The target is the condensation domain-containing protein of Armadillidium nasatum, possibly just one domain of it.

Target sequence: MESLPAKVRKLRPIEIFLEVSQNEFSFNVPCYWMLLESKEKVTEKQIEETLRILYRNIDILQLCVRKENGEYWFCEMDEERILLKVRNNQSPYEIFDSETHTNFDSATGPLWRATFIPSHESLKENNFYTSNIMLTFNHAIVDGFTSLTICSSFLKVLNDVIGGKVEETYNFGEFNDGLETEELATQKIENLK

Starting binder sequence: MKLLQLYIETKNLRVRILVFVDDDDDDDDDAAFDDKLDSMQRLAERVSDDDDGVVFGIEVEDV

Backbone model:
């Protein structure tokens, strides 16, 4: 085990396909764009704190992918690493397009990242600041509902951070792994016999 | 291409979550769109049930 971080589980065949194809072709990278309006500017520090809380409370965000003897493994990363890009004065549409075509370094991790586009300094009509946050995931760790659940968790924590009322612990529900899904499918097939 | 938008309002934020669905036939477009819409509806219910915010709706748009 000296050549690998702590192993969590093997990738399932579909997860291997997603990991390999995404690395090979760099397209269809899941990216979730959240347009935020707020009475106060959302700051980079608030985003950083929010992302750190997510990382620490959602196990699939702590993973990397290692290959050993022809097998692919989800492993725990050696250290906390959070990728946050801050992009000023750029079109969110161009950034979104870039995100959907930009891979991950899966061996190092993390298997997710965030892009923050801060608001313009002046308030506009309706006395709200507008900013954008995009969460981008390696498709091997998320499906559509999982991605949206993480987005919802992000919004809840960010709302608390802005309000100065961060909880000591967060329960974001369960994130199903591929093994449980296969067991459930296998169980249903056996029950039909 | 279709755009799904979920509008949520919390104490400190008004949010639109934007999800784009490629409606080419390469991903079984109807199934992919239905899965994403179902996921957004489930998320909207979860947000409302947990009292984490107010959901104002889900919009669908061809883009």
């Amino acid at each position: 085990m000296e050549s690998l971080p702590a192993k969590v589980r093997k990738l399932r065949p579909i997860e291997i396909f997603l990991e390999v194809s995404q690395n090979e072709f760099s397209f269809n990278v899941p990216c979730y764009w959240m347009l935020l309006e707020s009475k106060e500017k959302v700051t980079e520090k608030q985003i950083e704190e929010t992302l750190r809380i997510l990382y620490r409370n959602i196990d699939i965000l702590q993973l990397c992918v290692r290959k050993e003897n022809g097998e692919y493994w989800f492993c725990e990363m050696d250290e906390e690493r959070i990728l946050l890009k801050v992009r000023n004065n750029q079109s969110p549409y161009e950034i979104f397009d870039s995100e959907t075509h930009t891979n991950f370094d899966s061996a190092t991790g993390p298997l997710w990242r965030a892009t923050f586009i801060p608001s313009h300094e002046s308030l506009k009509e309706n006395n709200f600041y507008t900013s954008n946050i995009m969460l981008t995931f390696n498709h091997a760790i998320v499906d559509g509902f999982t991605s949206l659940t993480i987005c919802s968790s992000f919004l809840k924590v960010l709302n608390d951070v802005i309000g100065g009322k961060v909880e000591e612990t967060y329960n974001f529900g369960e994130f199903n792994d591929g093994l449980e899904t296969e067991e459930l499918a296998t169980q249903k097939i056996e029950n039909l016999k | 291409m279709k755009l799904l938008q979920l509008y949520i309002e919390t104490k400190n934020l008004r949010v639109r979550i934007l999800v784009f669905v490629d409606d080419d036939d390469d991903d079984d477009d109807d199934a992919a769109f239905d899965d994403k819409l179902d996921s957004m509806q489930r998320l909207a219910e979860r947000v409302s049930d947990d009292d984490d915010g107010v959901v104002f709706g889900i919009e669908v748009e061809d883009v």

Every structure here is predicted, and each effect comes from comparing modelled interfaces, with nothing measured.

## Histidine at loop position 12

What does N12H do in a loop of the binder? The mutant ranks about level with the starting design, which remains the incumbent. N12 hydrogen-bonds to the target's N159 through both side chain and backbone, and touches I162. Histidine keeps only the backbone bond but also reaches the target's G163, so added surface may offset the lost bonds.

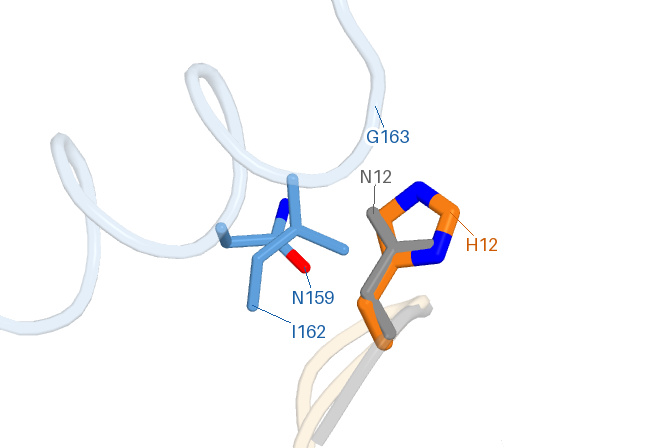
N12H beside the target's N159, I162 and G163, with the old side chain in gray, the new one in orange and target residues in blue. Here and below, any dashes link polar atoms that lie close in one sampled model; the text goes by what most predictions agree on, which may be fewer bonds.

## Phenylalanine at helix position 40

How does M40F, in the binder's helix, fare? It is expected to make little difference. Methionine only grazes the target's L148, while phenylalanine rests against it. The nonpolar pairing is reasonable, but this extra contact apparently adds little, and M40 stays.

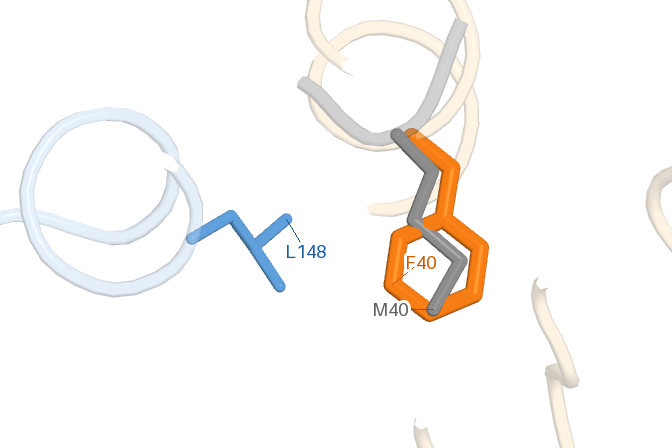
M40F next to the target's L148.

## Phenylalanine at helix position 43

And L43F, a turn further along? This mutant ranks lower and is dropped. Leucine sits against the target's L148 and S152, and the ring reaches F145 and T149 as well. However, binder R46 loses its hydrogen bond to the backbone of target F172, and binder I17 leaves target L155. The bulkier side chain may disturb how its neighbours sit.

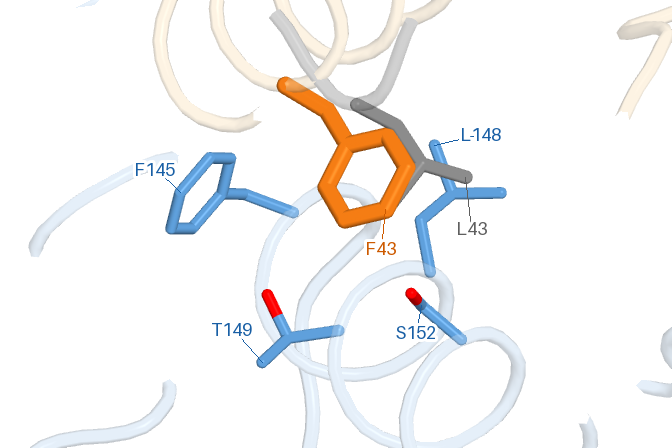
L43F among the target's F145, L148, T149 and S152.

## Leucine at strand position 17

Does I17L matter, in the binder's second strand? Predicted binding hardly changes, so I17 stays. Isoleucine touches the target's M34 and L155, whereas leucine keeps M34 and trades L155 for L148 and C151. One set of nonpolar contacts seems as good as the other.

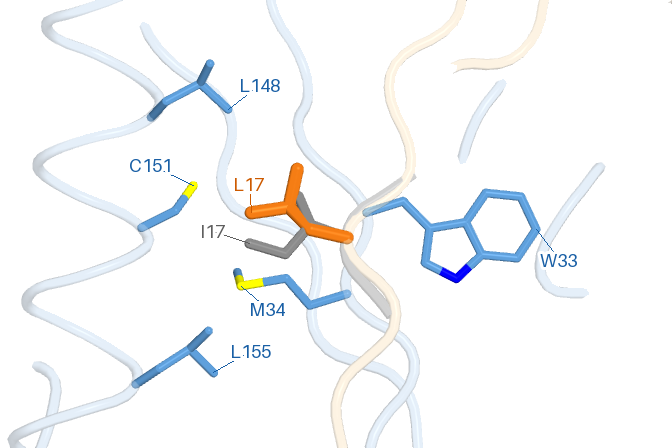
I17L with the target's W33, M34, L148, C151 and L155.

## Tryptophan at strand position 15

What comes of V15W on the same strand? It ranks alongside the incumbent and is not kept. Tryptophan is far larger than valine, yet it meets the same target residues, L36 and L155. The site evidently accommodates the bulk without offering it new partners.

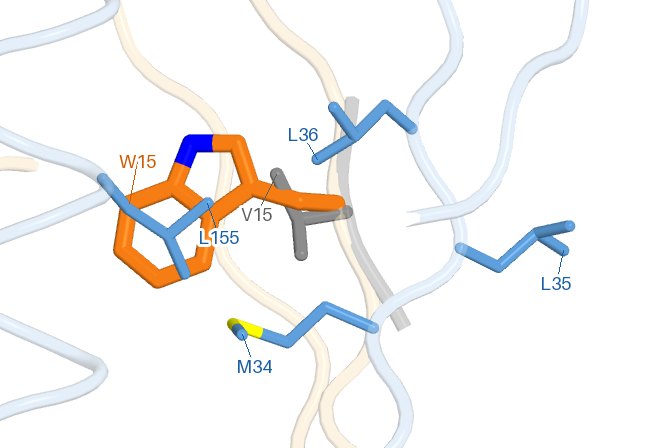
V15W with the target's M34, L35, L36 and L155.

## Aspartate at helix position 39

What about a negative charge in the helix, with S39D? The mutant is predicted to bind more tightly and becomes the incumbent. Serine touches the target's F145 and hydrogen-bonds to its backbone. Aspartate gives up that bond but lies against both G144 and F145, while binder R42 gains a salt bridge to target E180.

These two target residues begin a helix, where exposed backbone NH groups often favor a nearby negative charge. That could explain the gain, though no new hydrogen bond from aspartate appears.

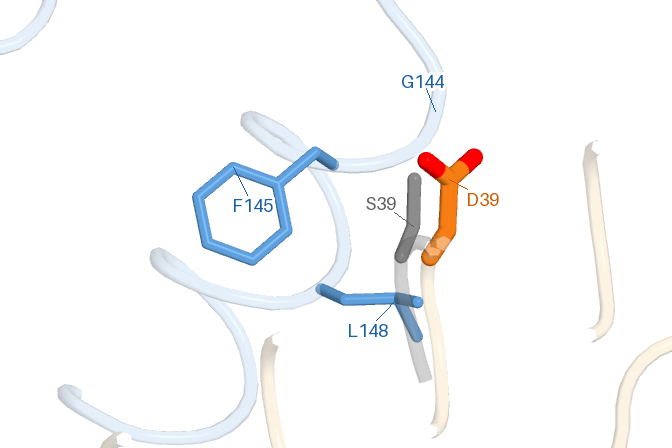
S39D near the target's G144, F145 and L148.

## Position 12 with D39 present

Does N12H behave differently with D39 in place? Its rank is again essentially unchanged, and N12 stays. Histidine once more gives up the side-chain hydrogen bonds to the target's N159 and picks up G163. The helix substitution seems to have no bearing on this loop.

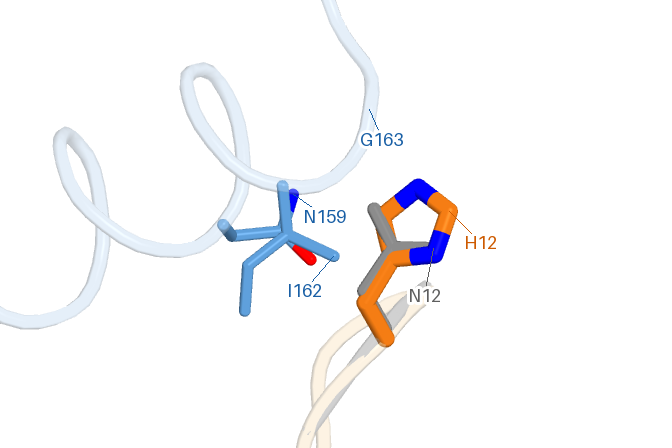
N12H in the D39 binder, beside the target's N159, I162 and G163.

## Tyrosine at strand position 8

Where does I8Y, in the binder's first strand, lead? It ranks higher, making I8Y+S39D the incumbent. Isoleucine has no consistent contact with the target, but the longer tyrosine reaches L155, plausibly covering more of that nonpolar side chain. Elsewhere, binder R46 gains contact with target T149, and binder N12 sits less snugly against target N159 while keeping its hydrogen bonds. The benefit may therefore include small adjustments beyond the ring.

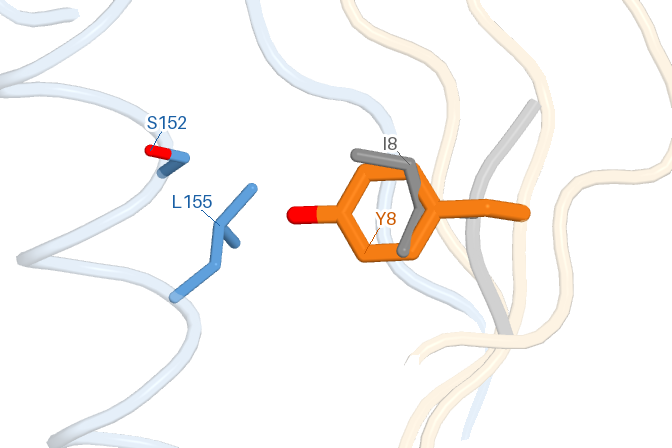
I8Y with the target's S152 and L155.

## Tryptophan at strand position 16

What happens with R16W in the second strand? It is expected neither to help nor to hurt, and R16 stays. Arginine touches the target's L35 and pairs with it backbone to backbone, as strands do in a sheet. Tryptophan preserves both interactions and also meets E37. Binder R14 gains a salt bridge to target E37, while binder I17 loses target M34. The backbone pairing may matter more here than the side chain.

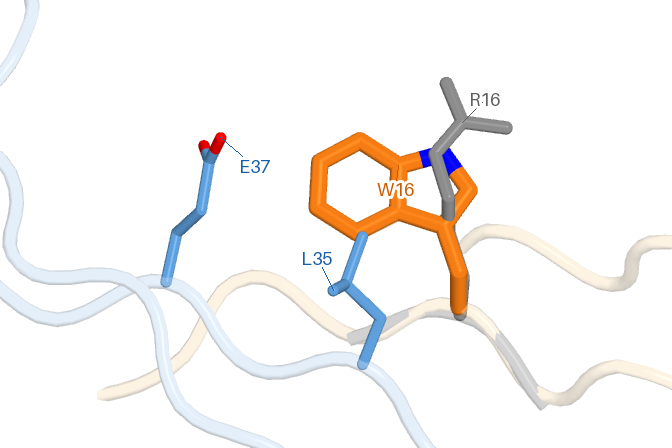
R16W beside the target's L35 and E37.

## Position 12 with Y8 present

Does N12H respond to having Y8 nearby? The mutant ranks much like the incumbent and is set aside. Histidine retains the backbone bond to the target's N159 and lies against N159, I162 and G163. Across these backgrounds, asparagine's side-chain hydrogen bonds look replaceable.

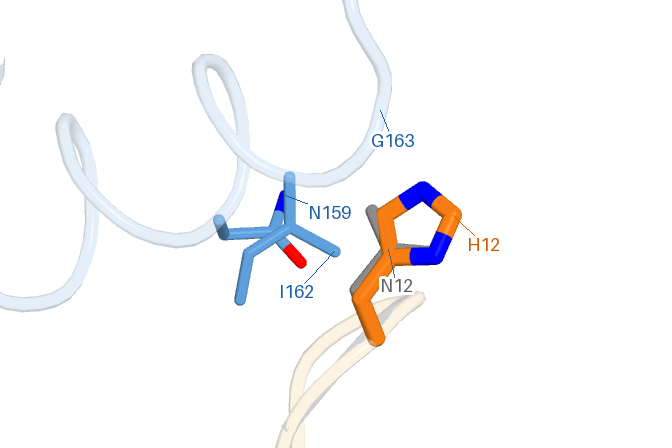
N12H in the Y8 and D39 binder, with the target's N159, I162 and G163.

## Glycine at helix position 46

What follows when R46G removes a helix side chain? Predicted binding is weaker, so R46 stays. Arginine leans on the target's T149 and hydrogen-bonds to the backbone of F172, and glycine does neither. Binder I17 also loses target L155, and contacts gained elsewhere do not compensate. The missing side chain is a likely cause, although glycine's tendency to loosen helices could contribute.

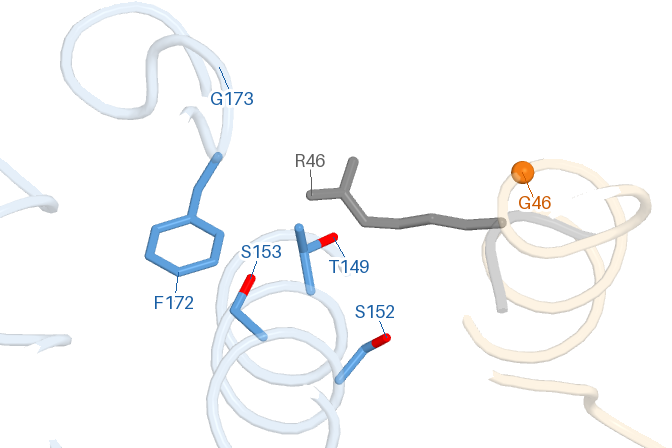
R46G with the target's T149, S152, S153, F172 and G173.

## Phenylalanine at strand position 16

How does R16F compare with the incumbent? The two rank about equally, and arginine remains. Like tryptophan, phenylalanine keeps the backbone pairing with the target's L35 and adds contact with E37. Again binder R14 forms a salt bridge to that glutamate and binder I17 leaves target M34. Position 16 does not appear to need a positive charge.

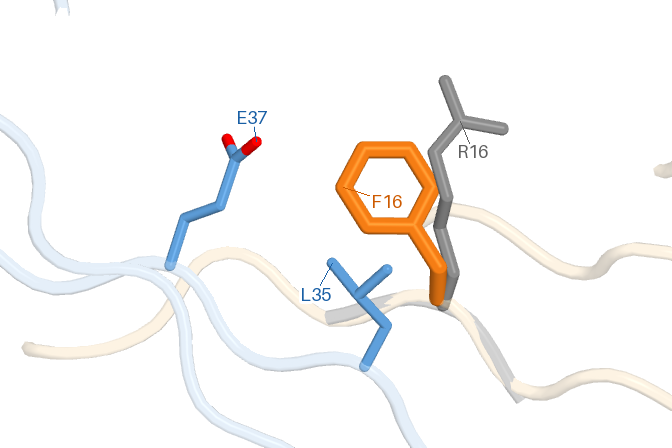
R16F beside the target's L35 and E37.

## Lysine at helix position 43

What is the effect of L43K? The mutant ranks far lower and is discarded. Leucine's contacts with the target's L148 and S152 vanish, lysine finds no stable partner, and the binder shifts on the target. Binder R42 loses target F145, while binder R46 loses both T149 and F172. Burying a charge beside L148 would be costly, which probably explains why the helix lets go.

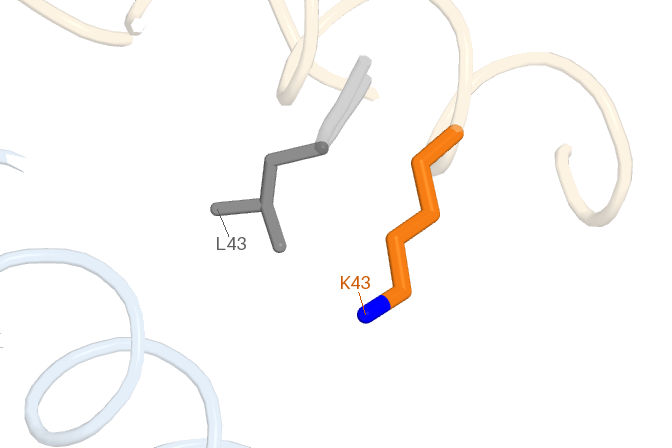
L43K, with the old binder overlaid on the new pose and no target residue near enough to draw.

## Glutamine at loop position 10

Does T10Q alter the picture? No real change in binding is predicted, and T10 stays. Threonine touches and hydrogen-bonds to the target's N159. The longer glutamine still touches N159, but bonds to the backbone of L155 and rests against that residue. The exchange of polar partners appears even.

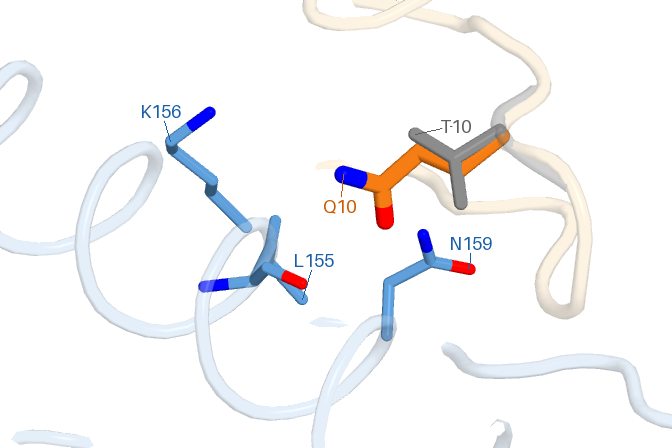
T10Q with the target's L155, K156 and N159.

## Glutamate at helix position 43

How does a negative charge fare, with L43E? It is expected to hurt badly, and leucine is retained. Where leucine meets the target's L148 and S152, glutamate touches F145, L148 and T149 and hydrogen-bonds to T149 and S152. Those bonds probably cannot repay the cost of stripping water from a carboxylate. Binder R46 also loses its bond to target F172, as it does with phenylalanine or lysine at position 43. Together, the three substitutions suggest a site suited to a nonpolar side chain of moderate size.

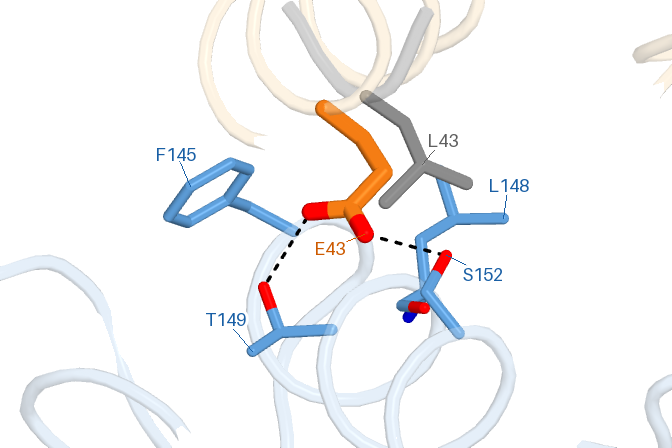
L43E among the target's F145, L148, T149 and S152.

## Methionine at strand position 14

What does R14M do to the second strand? The ranking barely moves, so R14 stays. Methionine loses arginine's side-chain contacts with the target's E37 and F128 but keeps the backbone pairing with E37. Binder R46 also slips off target T149. As at position 16, the backbone seems to do the essential work.

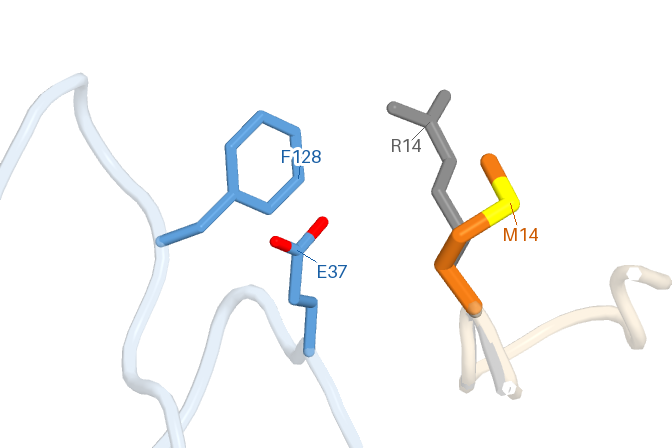
R14M near the target's E37 and F128.

## Isoleucine at strand position 15

Is V15I any different from valine? It is expected to have little effect and is not adopted. Isoleucine keeps the target's L155 but loses L36. Binder Y8 loses target L155, while binder M40 gains target L148. These shifts may cancel, and they caution against crediting tyrosine's benefit to a single contact.

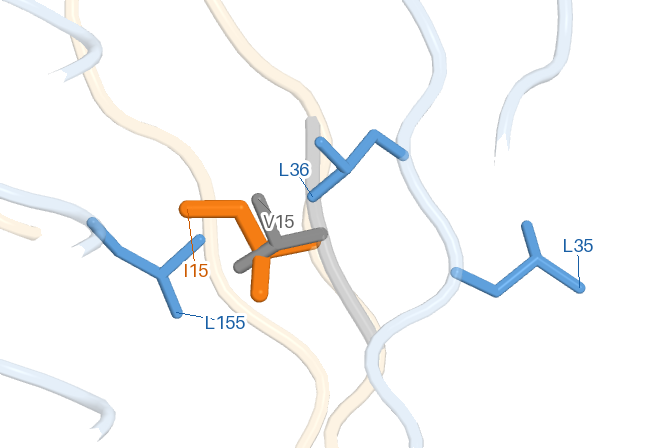
V15I with the target's L35, L36 and L155.

## Isoleucine at strand position 19

And V19I, further along that strand? It ranks on a par with the incumbent, leaving V19 in place. Isoleucine keeps valine's contact with the target's Y32 and extends to L148, while binder R16's side chain leaves target L35. Both branched residues suit a strand, and the extra carbon brings no evident advantage.

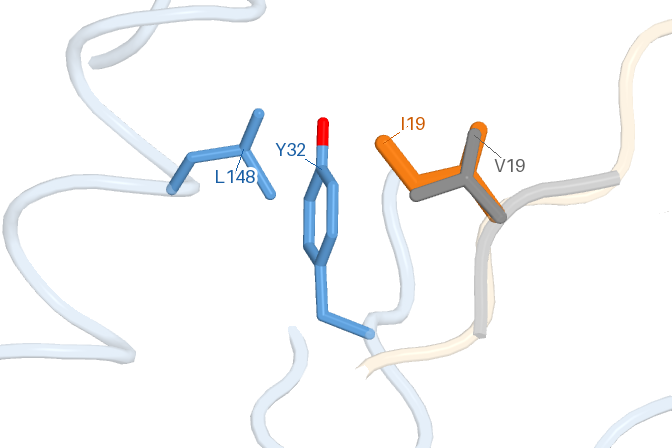
V19I with the target's Y32 and L148.

## The resulting binder

The best design carries I8Y+S39D. It ranks far higher than the start, and its interface is predicted with confidence.

Final binder sequence: MKLLQLYYETKNLRVRILVFVDDDDDDDDDAAFDDKLDDMQRLAERVSDDDDGVVFGIEVEDV

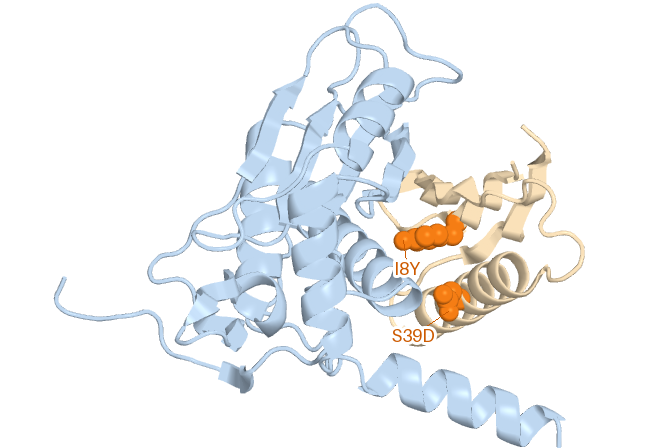
The final complex, with the target in pale blue, the binder in pale orange and the substituted side chains Y8 and D39 as orange spheres.

## What this target wants

The predictions favor a binder strand that extends the target's sheet, with binder positions 14, 16 and 18 pairing through their backbones with target E37, L35 and W33. The side chains at 14 and 16 tolerate change. Nonpolar binder residues L13, V15, I17, V19 and F20 cover the adjoining surface, and the nonpolar alternatives tried at 15, 17 and 19 leave the ranking much the same. Polar residues at binder positions 10 and 12 meet target N159, also with some latitude.

The clearest predicted gains come from tyrosine at binder position 8, near target L155, and aspartate at 39, beside target F145. The latter's accompanying salt bridge between binder R42 and target E180 is absent from the final model, so it is an uncertain thing to design around.

The binder's helix looks least forgiving. The predictions favor leucine at 43, against target L148 and S152, and arginine at 46, whose bond to the backbone of target F172 is missing from every mutant that ranks lower. They argue against a bulky ring at 43, glycine at 46 and, most strongly, a charge of either sign at 43.